Designing an antibody against phosphoribosylaminoimidazole carboxylase

This site on bacterial phosphoribosylaminoimidazole carboxylase poses a mixed chemical problem. Its loops and strands set prolines and other nonpolar residues beside acids and amides, so a binder must cover greasy patches while replacing the hydrogen bonds that polar groups make with water.

Target: MHIGNLLKMLPDSLPCELFEDILSTDRLRIERILSRGQSTPQGEWYDQNEHEWVLLVEGGAVLSIEDPQSGEARLLRLGPGDYLNLPAHQRHRVESTAPDRTTIWLAIFY

Starting antibody variable domains: VH: QVQLVQSGAEVKKPGASVKVSCKAFGYIFTDYIIHWVRQAPGQGLEWVGWIVPKTGDTNYAQKFQGRVTMTRDTSISTAYMELSRLRSDDTAVYYCARRSQHYLYLNIWGQGTMVTVSS VL: DIQMTQSPSSVSASVGDRVTIACRASESVSRKLNWYQQRPGKAPQLLIYAADTLQSGVPSRFSGSGSGTDFTLTINSLQPEDFATYYCQQTKGWTTTFGGGTKLEIK

Predicted structure:
Amino acid sequence: MHIGNLLKMLPDSLPCELFEDILSTDRLRIERILSRGQSTPQGEWYDQNEHEWVLLVEGGAVLSIEDPQSGEARLLRLGPGDYLNLPAHQRHRVESTAPDRTTIWLAIFY
Amino acid sequence: QVQLVQSGAEVKKPGASVKVSCKAFGYIFTDYIIHWVRQAPGQGLEWVGWIVPKTGDTNYAQKFQGRVTMTRDTSISTAYMELSRLRSDDTAVYYCARRSQHYLYLNIWGQGTMVTVSS
Amino acid sequence: DIQMTQSPSSVSASVGDRVTIACRASESVSRKLNWYQQRPGKAPQLLIYAADTLQSGVPSRFSGSGSGTDFTLTINSLQPEDFATYYCQQTKGWTTTFGGGTKLEIK
């Protein structure tokens, strides 16, 4: 039995994003992701083989989601409790994360 | 074209310091973490540390803590690694490499800088 | 620090052979493991990331497998350009460690 708390054991400084495995099995992976002001580099998109369900637990972020039909990007502002499912190869990018506090994400890759 | 271009070979005596530069081209320098990795002749790859160009924050391998300093100059898109109190087993090729945003792999490498430490 | 142990340290093989290279971590790294190829006199090049995902442009004769502590790189039907040294790399947390390398030589 492993017991944890997503809101605890935060590092004092966060010079880059931190990706922490919570659970990893053959069928799914669960990560805590910590951000503080980081964003996806300009011109870059996440395009990944895994489906990703992601919940913003604390903090704030803006995502950009590409519409594969039009090529148009849709902006989504996320706050605590917001979640979305990103199918495999759905292009997305993190436009911003709150610079003045830690943004805590829970990501499930399946 | 994305590339990293490093400074030329250095020959140093034990006890000296060396500073290797790594200039970035074709991308926004402050958007990506730069790693430093060395390889002694006939040996494997050894991680030295990384720097966040946007902030100057660093993280060093325990072996190099106290002897390595990584810096950058964002105005010329250049990262630096300085290693002090050199000894003969610091003889190696020193690489800079750009880290990817996800999966944290090193997909863009500099050409390497040979540092020779000899009496 | 997470120690990465590769085996064998070297292997001799012929064009057309199948080769398997092992990488073992001292603690679980989940799927946070990458493979690199290094030809003599050149910088390393990424082959595989996330344990089993081929980098764009890498031939399908390369494959990776494993999770946790035990990982393998497999090369089916070796080609002349595959004779090189191969390294695994763990990327758990903020630090990284490379394996000691496996030199693949022509028989």

All structures and binding effects here come from a structure prediction model, with none measured at the bench. Numbering is sequential along each chain, and residues without a heavy-chain or light-chain label belong to the target. Each variant is built on and compared with the baseline, the best design so far.

1. Problem: Heavy-chain S100 has no steady contact with the target. What does S100Q do? Solution: The modelled interface improves, and the edit joins the baseline. Glutamine only grazes E44, but the backbones of heavy-chain Q101 and H102 gain hydrogen bonds to E44, and the histidine also bonds to the D47 backbone. The benefit may come from settling the surrounding loop.

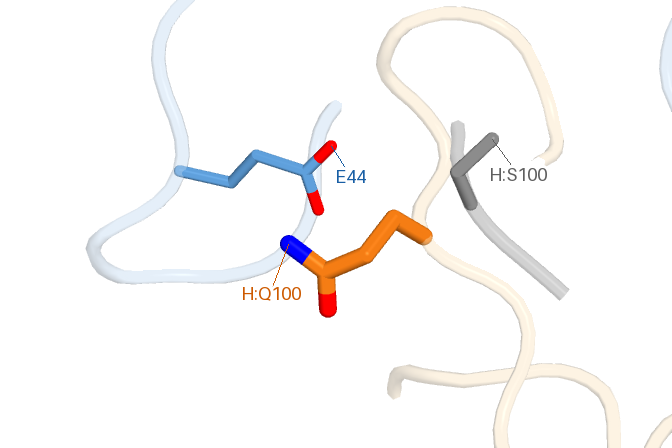
Heavy-chain S100Q near target E44, with the old side chain gray, the new one orange and the target blue. Each close-up shows one of several predicted models, with close polar atoms joined by dashes; the discussion ignores those that don't recur across predictions.

2. Problem: Heavy-chain I33 rests against C16. How does the shorter I33V fare? Solution: It is predicted to be deleterious. Valine scarcely reaches C16, and the loop hydrogen bonds just gained disappear. Isoleucine's extra carbon probably helps seat the antibody.

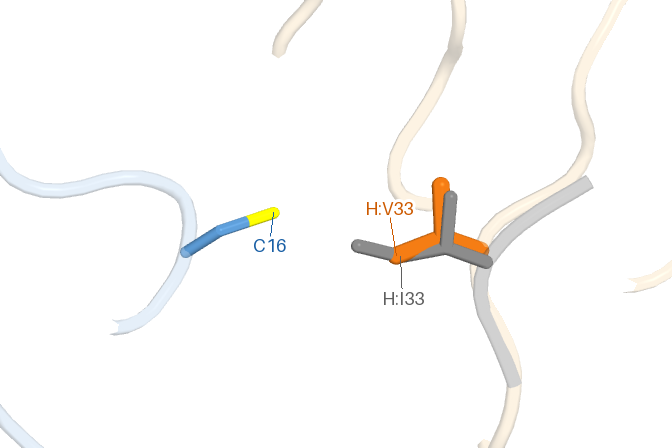
Heavy-chain I33V beside target C16.

3. Problem: Heavy-chain D31 touches P41 and hydrogen-bonds to the Q42 backbone, while light-chain T53 bonds to N49. What follows from heavy-chain D31T with light-chain T53Y? Solution: The modelled interface deteriorates. The new residues touch P41 and N49 respectively, but both hydrogen bonds vanish, as does one from heavy-chain Q101 to Y46. Lost polar pairing at either site could be responsible.

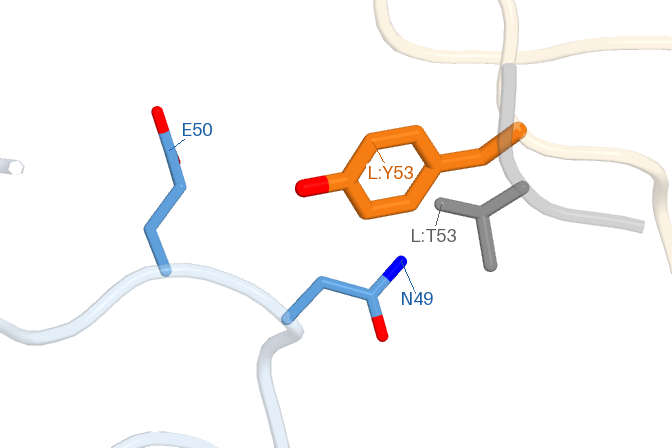
Light-chain T53Y with target N49 and E50.

4. Problem: Heavy-chain Y32 lies against P41. What happens with Y32M? Solution: The variant is far less likely to bind, by the model. Methionine touches P41 and E44, and heavy-chain R98 gains a salt bridge to E44. However, the loop's backbone bonds to E44 go, along with the bond from heavy-chain Q101 to Y46, suggesting that the rigid ring supports its neighbours.

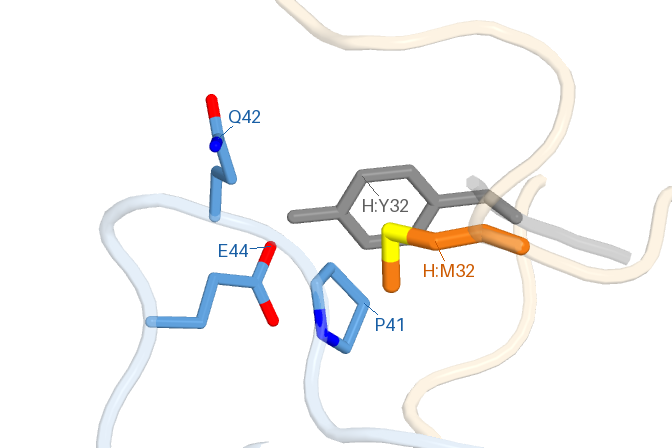
Heavy-chain Y32M among target P41, Q42 and E44.

5. Problem: Heavy-chain H102 contacts E44, Y46 and D47, and light-chain W94 spans P11 and L14 through L18. How do heavy-chain H102Q and light-chain W94Y fare together? Solution: The pair is predicted to be beneficial, and both enter the baseline. Glutamine keeps Y46 and the D47 backbone bond and adds a hydrogen bond to Q48. Tyrosine covers P15, C16 and L18, bonding to the C16 backbone. Light-chain K32 gains a bond to the F19 backbone and no longer crowds the positive R29. Better polar matching may explain the gain, though neither edit is isolated.

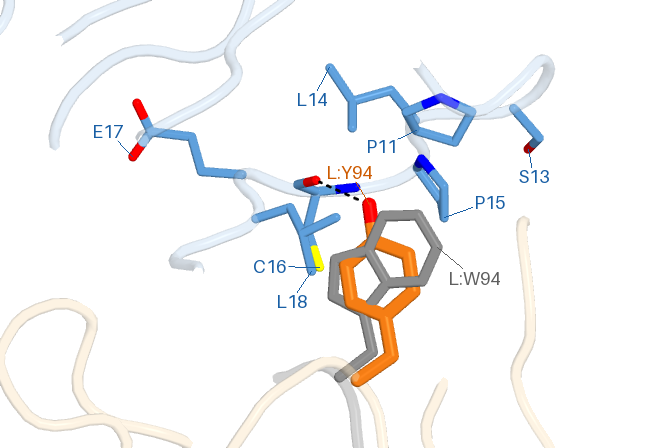
Light-chain W94Y with target P11 and S13 through L18.

6. Problem: Heavy-chain Y103 brushes D47, Q48 and N49, while light-chain R31 sits against the like-charged R29. What comes of heavy-chain Y103T plus light-chain R31H? Solution: The modelled interface deteriorates sharply. Histidine hydrogen-bonds to R29 and E31, but threonine makes no steady contact, and its loop loses bonds to E44, Y46 and D47. The tyrosine may brace that loop, although either edit could be at fault.

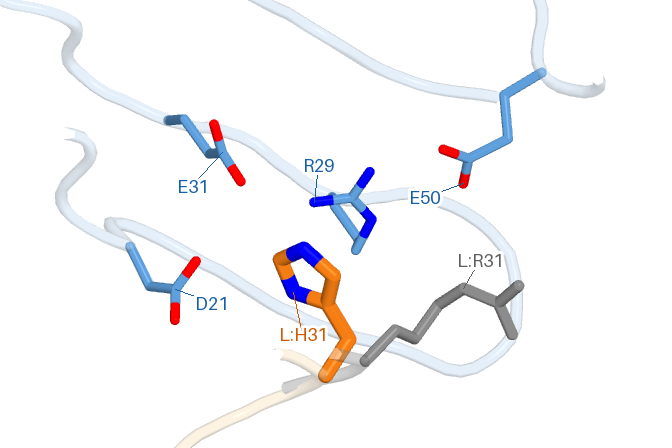
Light-chain R31H near target D21, R29, E31 and E50.

7. Problem: Heavy-chain W50 covers P15 and C16, and heavy-chain Q102 engages Y46, D47 and Q48. What do W50I and Q102Y do? Solution: They are predicted to be strongly deleterious. The model cannot place the antibody with confidence, so there are no reliable contacts to explain the result.

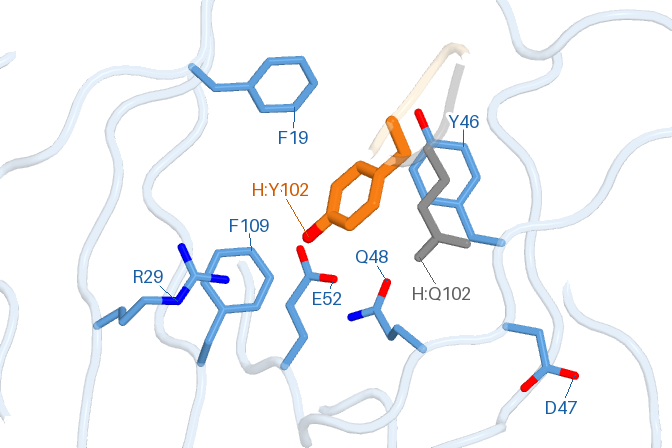
Heavy-chain Q102Y with target residues including Y46, D47 and Q48.

8. Problem: In the current baseline, heavy-chain Q100 hydrogen-bonds to E44, and light-chain T53 to N49. What about heavy-chain Q100D with light-chain T53N? Solution: The pair is predicted to be neutral, and the baseline stands. Asparagine keeps the N49 bond, while aspartate loses steady contact. Elsewhere, new bonds to S39 and D21 may offset those lost to Y46 and D47.

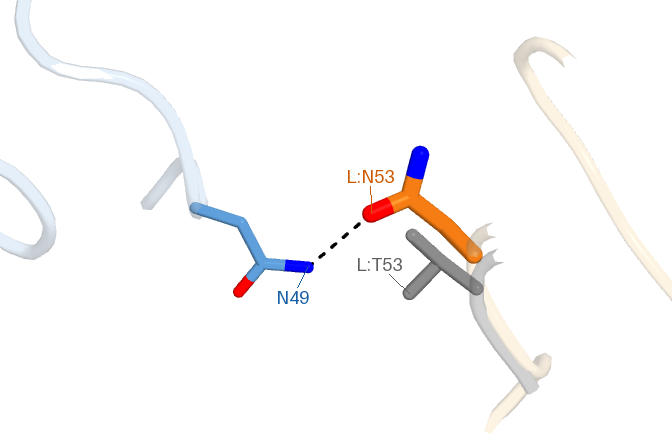
Light-chain T53N beside target N49.

9. Problem: Heavy-chain V52 nestles against P15. How does the larger V52L compare? Solution: The variant is less likely to bind, by the model. Despite its size, leucine only skims P15, so valine's branching close to the backbone probably fits the proline better.

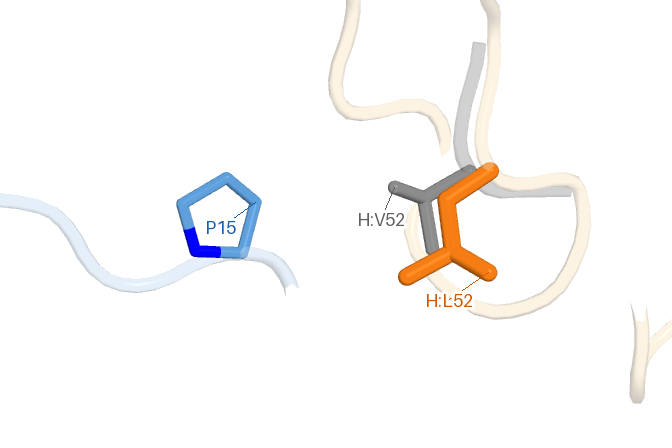
Heavy-chain V52L next to target P15.

10. Problem: Heavy-chain D31 meets P41 and bonds to the Q42 backbone. What does D31M do alone? Solution: The modelled interface deteriorates. Methionine retains P41 but loses the hydrogen bond, which points to that bond as the aspartate's useful contribution.

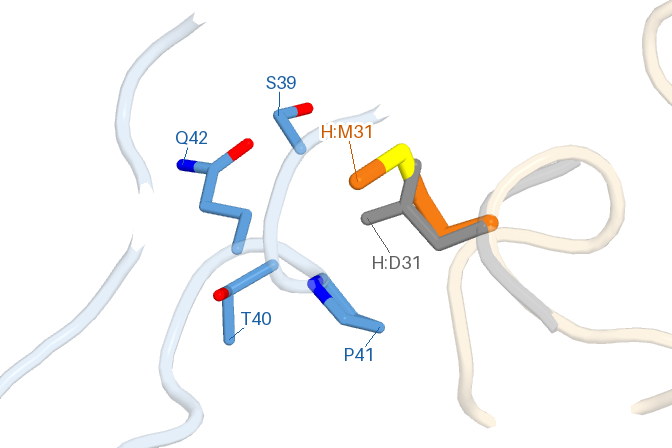
Heavy-chain D31M along target S39 through Q42.

11. Problem: Given the same P41 contact and Q42 bond, how does the branched heavy-chain D31I fare? Solution: It is predicted to be highly deleterious. Isoleucine touches both residues without hydrogen bonding, perhaps covering a backbone group that needs a partner. The contacts do not settle why it costs more than methionine.

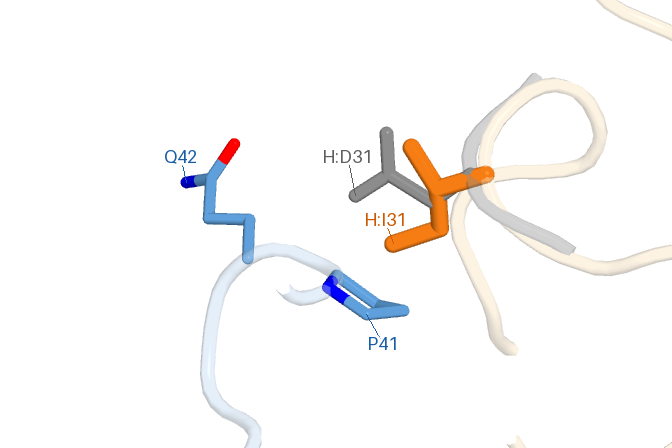
Heavy-chain D31I with target P41 and Q42.

12. Problem: Heavy-chain D31 holds P41 and Q42, while heavy-chain Q102 reaches Y46, D47 and Q48. What results from D31W with Q102S? Solution: Binding is less likely, by the model. Tryptophan lies on P41 and Q42 without the backbone bond. Serine keeps Y46 but trades the D47 and Q48 bonds for bonds to E44, which heavy-chain Y32 releases. The new contacts apparently fall short of replacing the old.

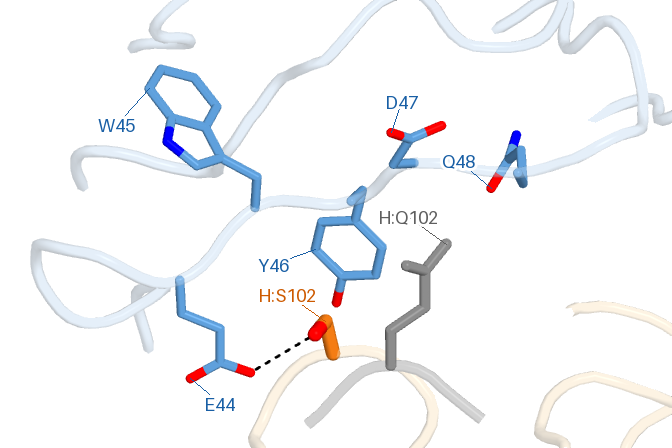
Heavy-chain Q102S alongside target E44 through Q48.

13. Problem: Heavy-chain R99 grazes C16, and heavy-chain Q101 touches P41 and hydrogen-bonds to E17 and Y46. What is the effect of R99P with Q101H? Solution: The modelled interface deteriorates. Proline has no steady contact, while histidine lies against P41, E44 and Y46 and bonds to the W45 backbone. Light-chain K32 loses its F19 bond and D21 salt bridge. Proline's constrained backbone might reshape the loop and shift the antibody.

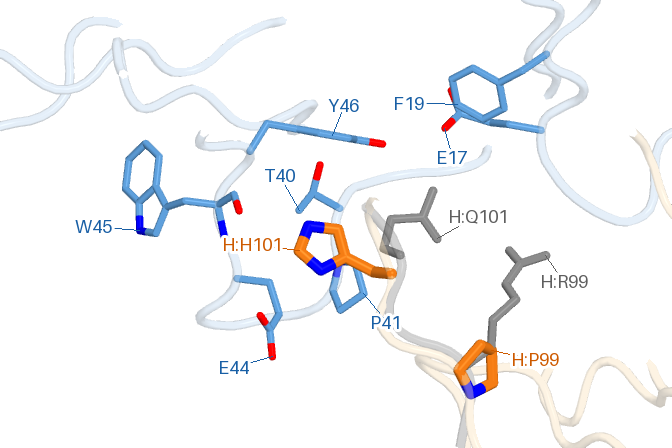
Heavy-chain R99P and Q101H with target residues including E17, P41, E44, W45 and Y46.

14. Problem: Heavy-chain D31 contacts P41 and the Q42 backbone. What does lengthening it through D31E do? Solution: The edit is predicted to be neutral, so aspartate stays. Glutamate preserves both the packing and the hydrogen bond, suggesting that the bonding group matters more than its exact reach.

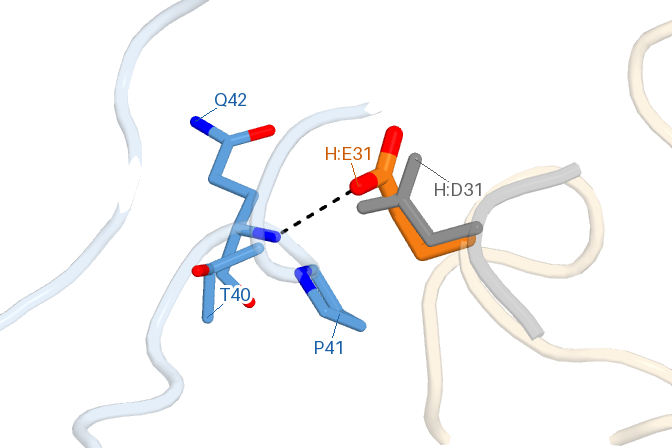
Heavy-chain D31E near target T40, P41 and Q42.

15. Problem: Heavy-chain D57 leans on P15, and heavy-chain Y103 skims D47 through N49. How do D57I and Y103H fare? Solution: Together they are predicted to be deleterious. Isoleucine still meets P15, but histidine has no steady contact. Light-chain K32 loses its F19 bond and sits close to R29, so charge repulsion may contribute.

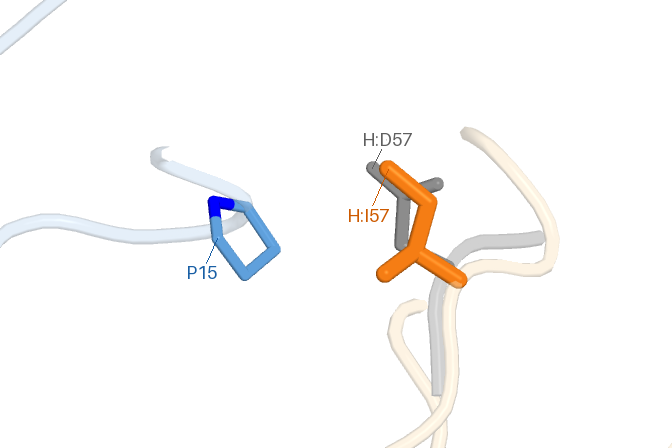
Heavy-chain D57I beside target P15.

16. Problem: Heavy-chain Q102 touches Y46 and bonds to D47 and Q48, while light-chain Y94 covers P15, C16 and L18. What follows from heavy-chain Q102M with light-chain Y94W? Solution: The variant is less likely to bind, by the model. Tryptophan regains its broad footprint, and methionine touches Y46 and D47 without hydrogen bonds. Light-chain K32 again loses F19 and approaches R29. Extra nonpolar coverage seems not to repay the polar losses.

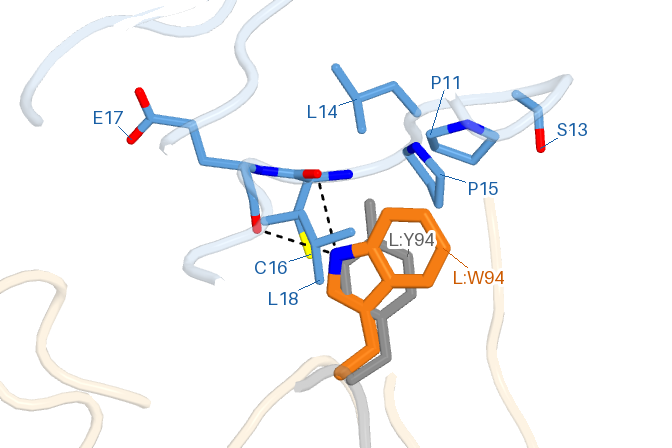
Light-chain Y94W with target P11 and S13 through L18.

17. Problem: Heavy-chain Q101 contacts E17, P41 and Y46, and light-chain T53 bonds to N49. What happens with heavy-chain Q101H plus light-chain T53N? Solution: The modelled interface improves, and both edits are kept. Histidine fits against P41, E44 and Y46 and bonds to the W45 backbone, while asparagine maintains the N49 bond. Heavy-chain Q100 loses its E44 bond, but light-chain K32 keeps the partners it lost in variant 13. The ring's fit plausibly helps, although neither edit is tested alone.

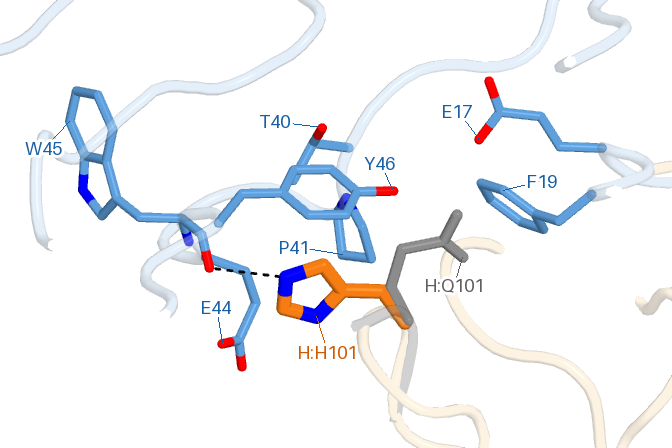
Heavy-chain Q101H with target residues including P41, E44, W45 and Y46.

The best design overall is variant 17, carrying heavy-chain S100Q, Q101H and H102Q with light-chain T53N and W94Y. By the model, it is far more likely to bind than the starting antibody, and its interface is confidently predicted.

Final design: VH: QVQLVQSGAEVKKPGASVKVSCKAFGYIFTDYIIHWVRQAPGQGLEWVGWIVPKTGDTNYAQKFQGRVTMTRDTSISTAYMELSRLRSDDTAVYYCARRQHQYLYLNIWGQGTMVTVSS VL: DIQMTQSPSSVSASVGDRVTIACRASESVSRKLNWYQQRPGKAPQLLIYAADNLQSGVPSRFSGSGSGTDFTLTINSLQPEDFATYYCQQTKGYTTTFGGGTKLEIK

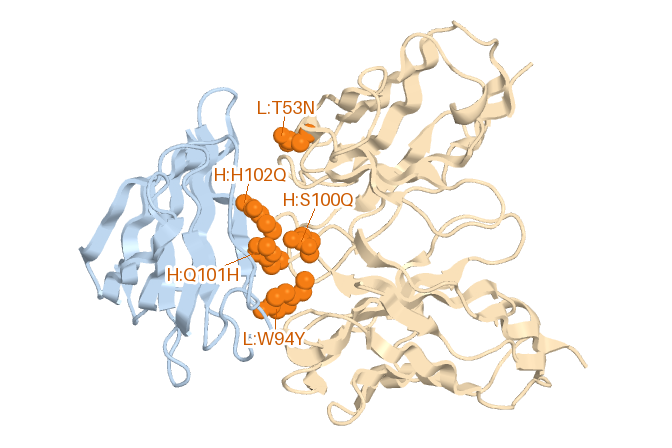
The final complex, with the target pale blue, the antibody pale orange and side chains changed from the start as orange spheres.

What does this target want from a binder? Around P15, C16 and L18, the predictions favor closely fitted nonpolar and aromatic side chains: heavy-chain I33, W50 and V52, and light-chain Y94. Along the loop from P41 to N49, they favor packing combined with hydrogen bonds, often to the target's backbone. That means an acid at heavy-chain 31, tyrosine at heavy-chain 32, glutamine, histidine and glutamine at heavy-chain 100 to 102, and a small polar residue at light-chain 53. Light-chain K32 supplies positive charge for D21 and E31. Preferences drawn from paired edits remain less certain.

The predictions argue against replacing hydrogen-bonding groups with purely greasy ones, resizing heavy-chain I33 or V52, and removing the ring of heavy-chain Y32. More tentatively, they favor leaving heavy-chain R99 and Y103 alone, since a residue with little direct contact may still hold its neighbours in place.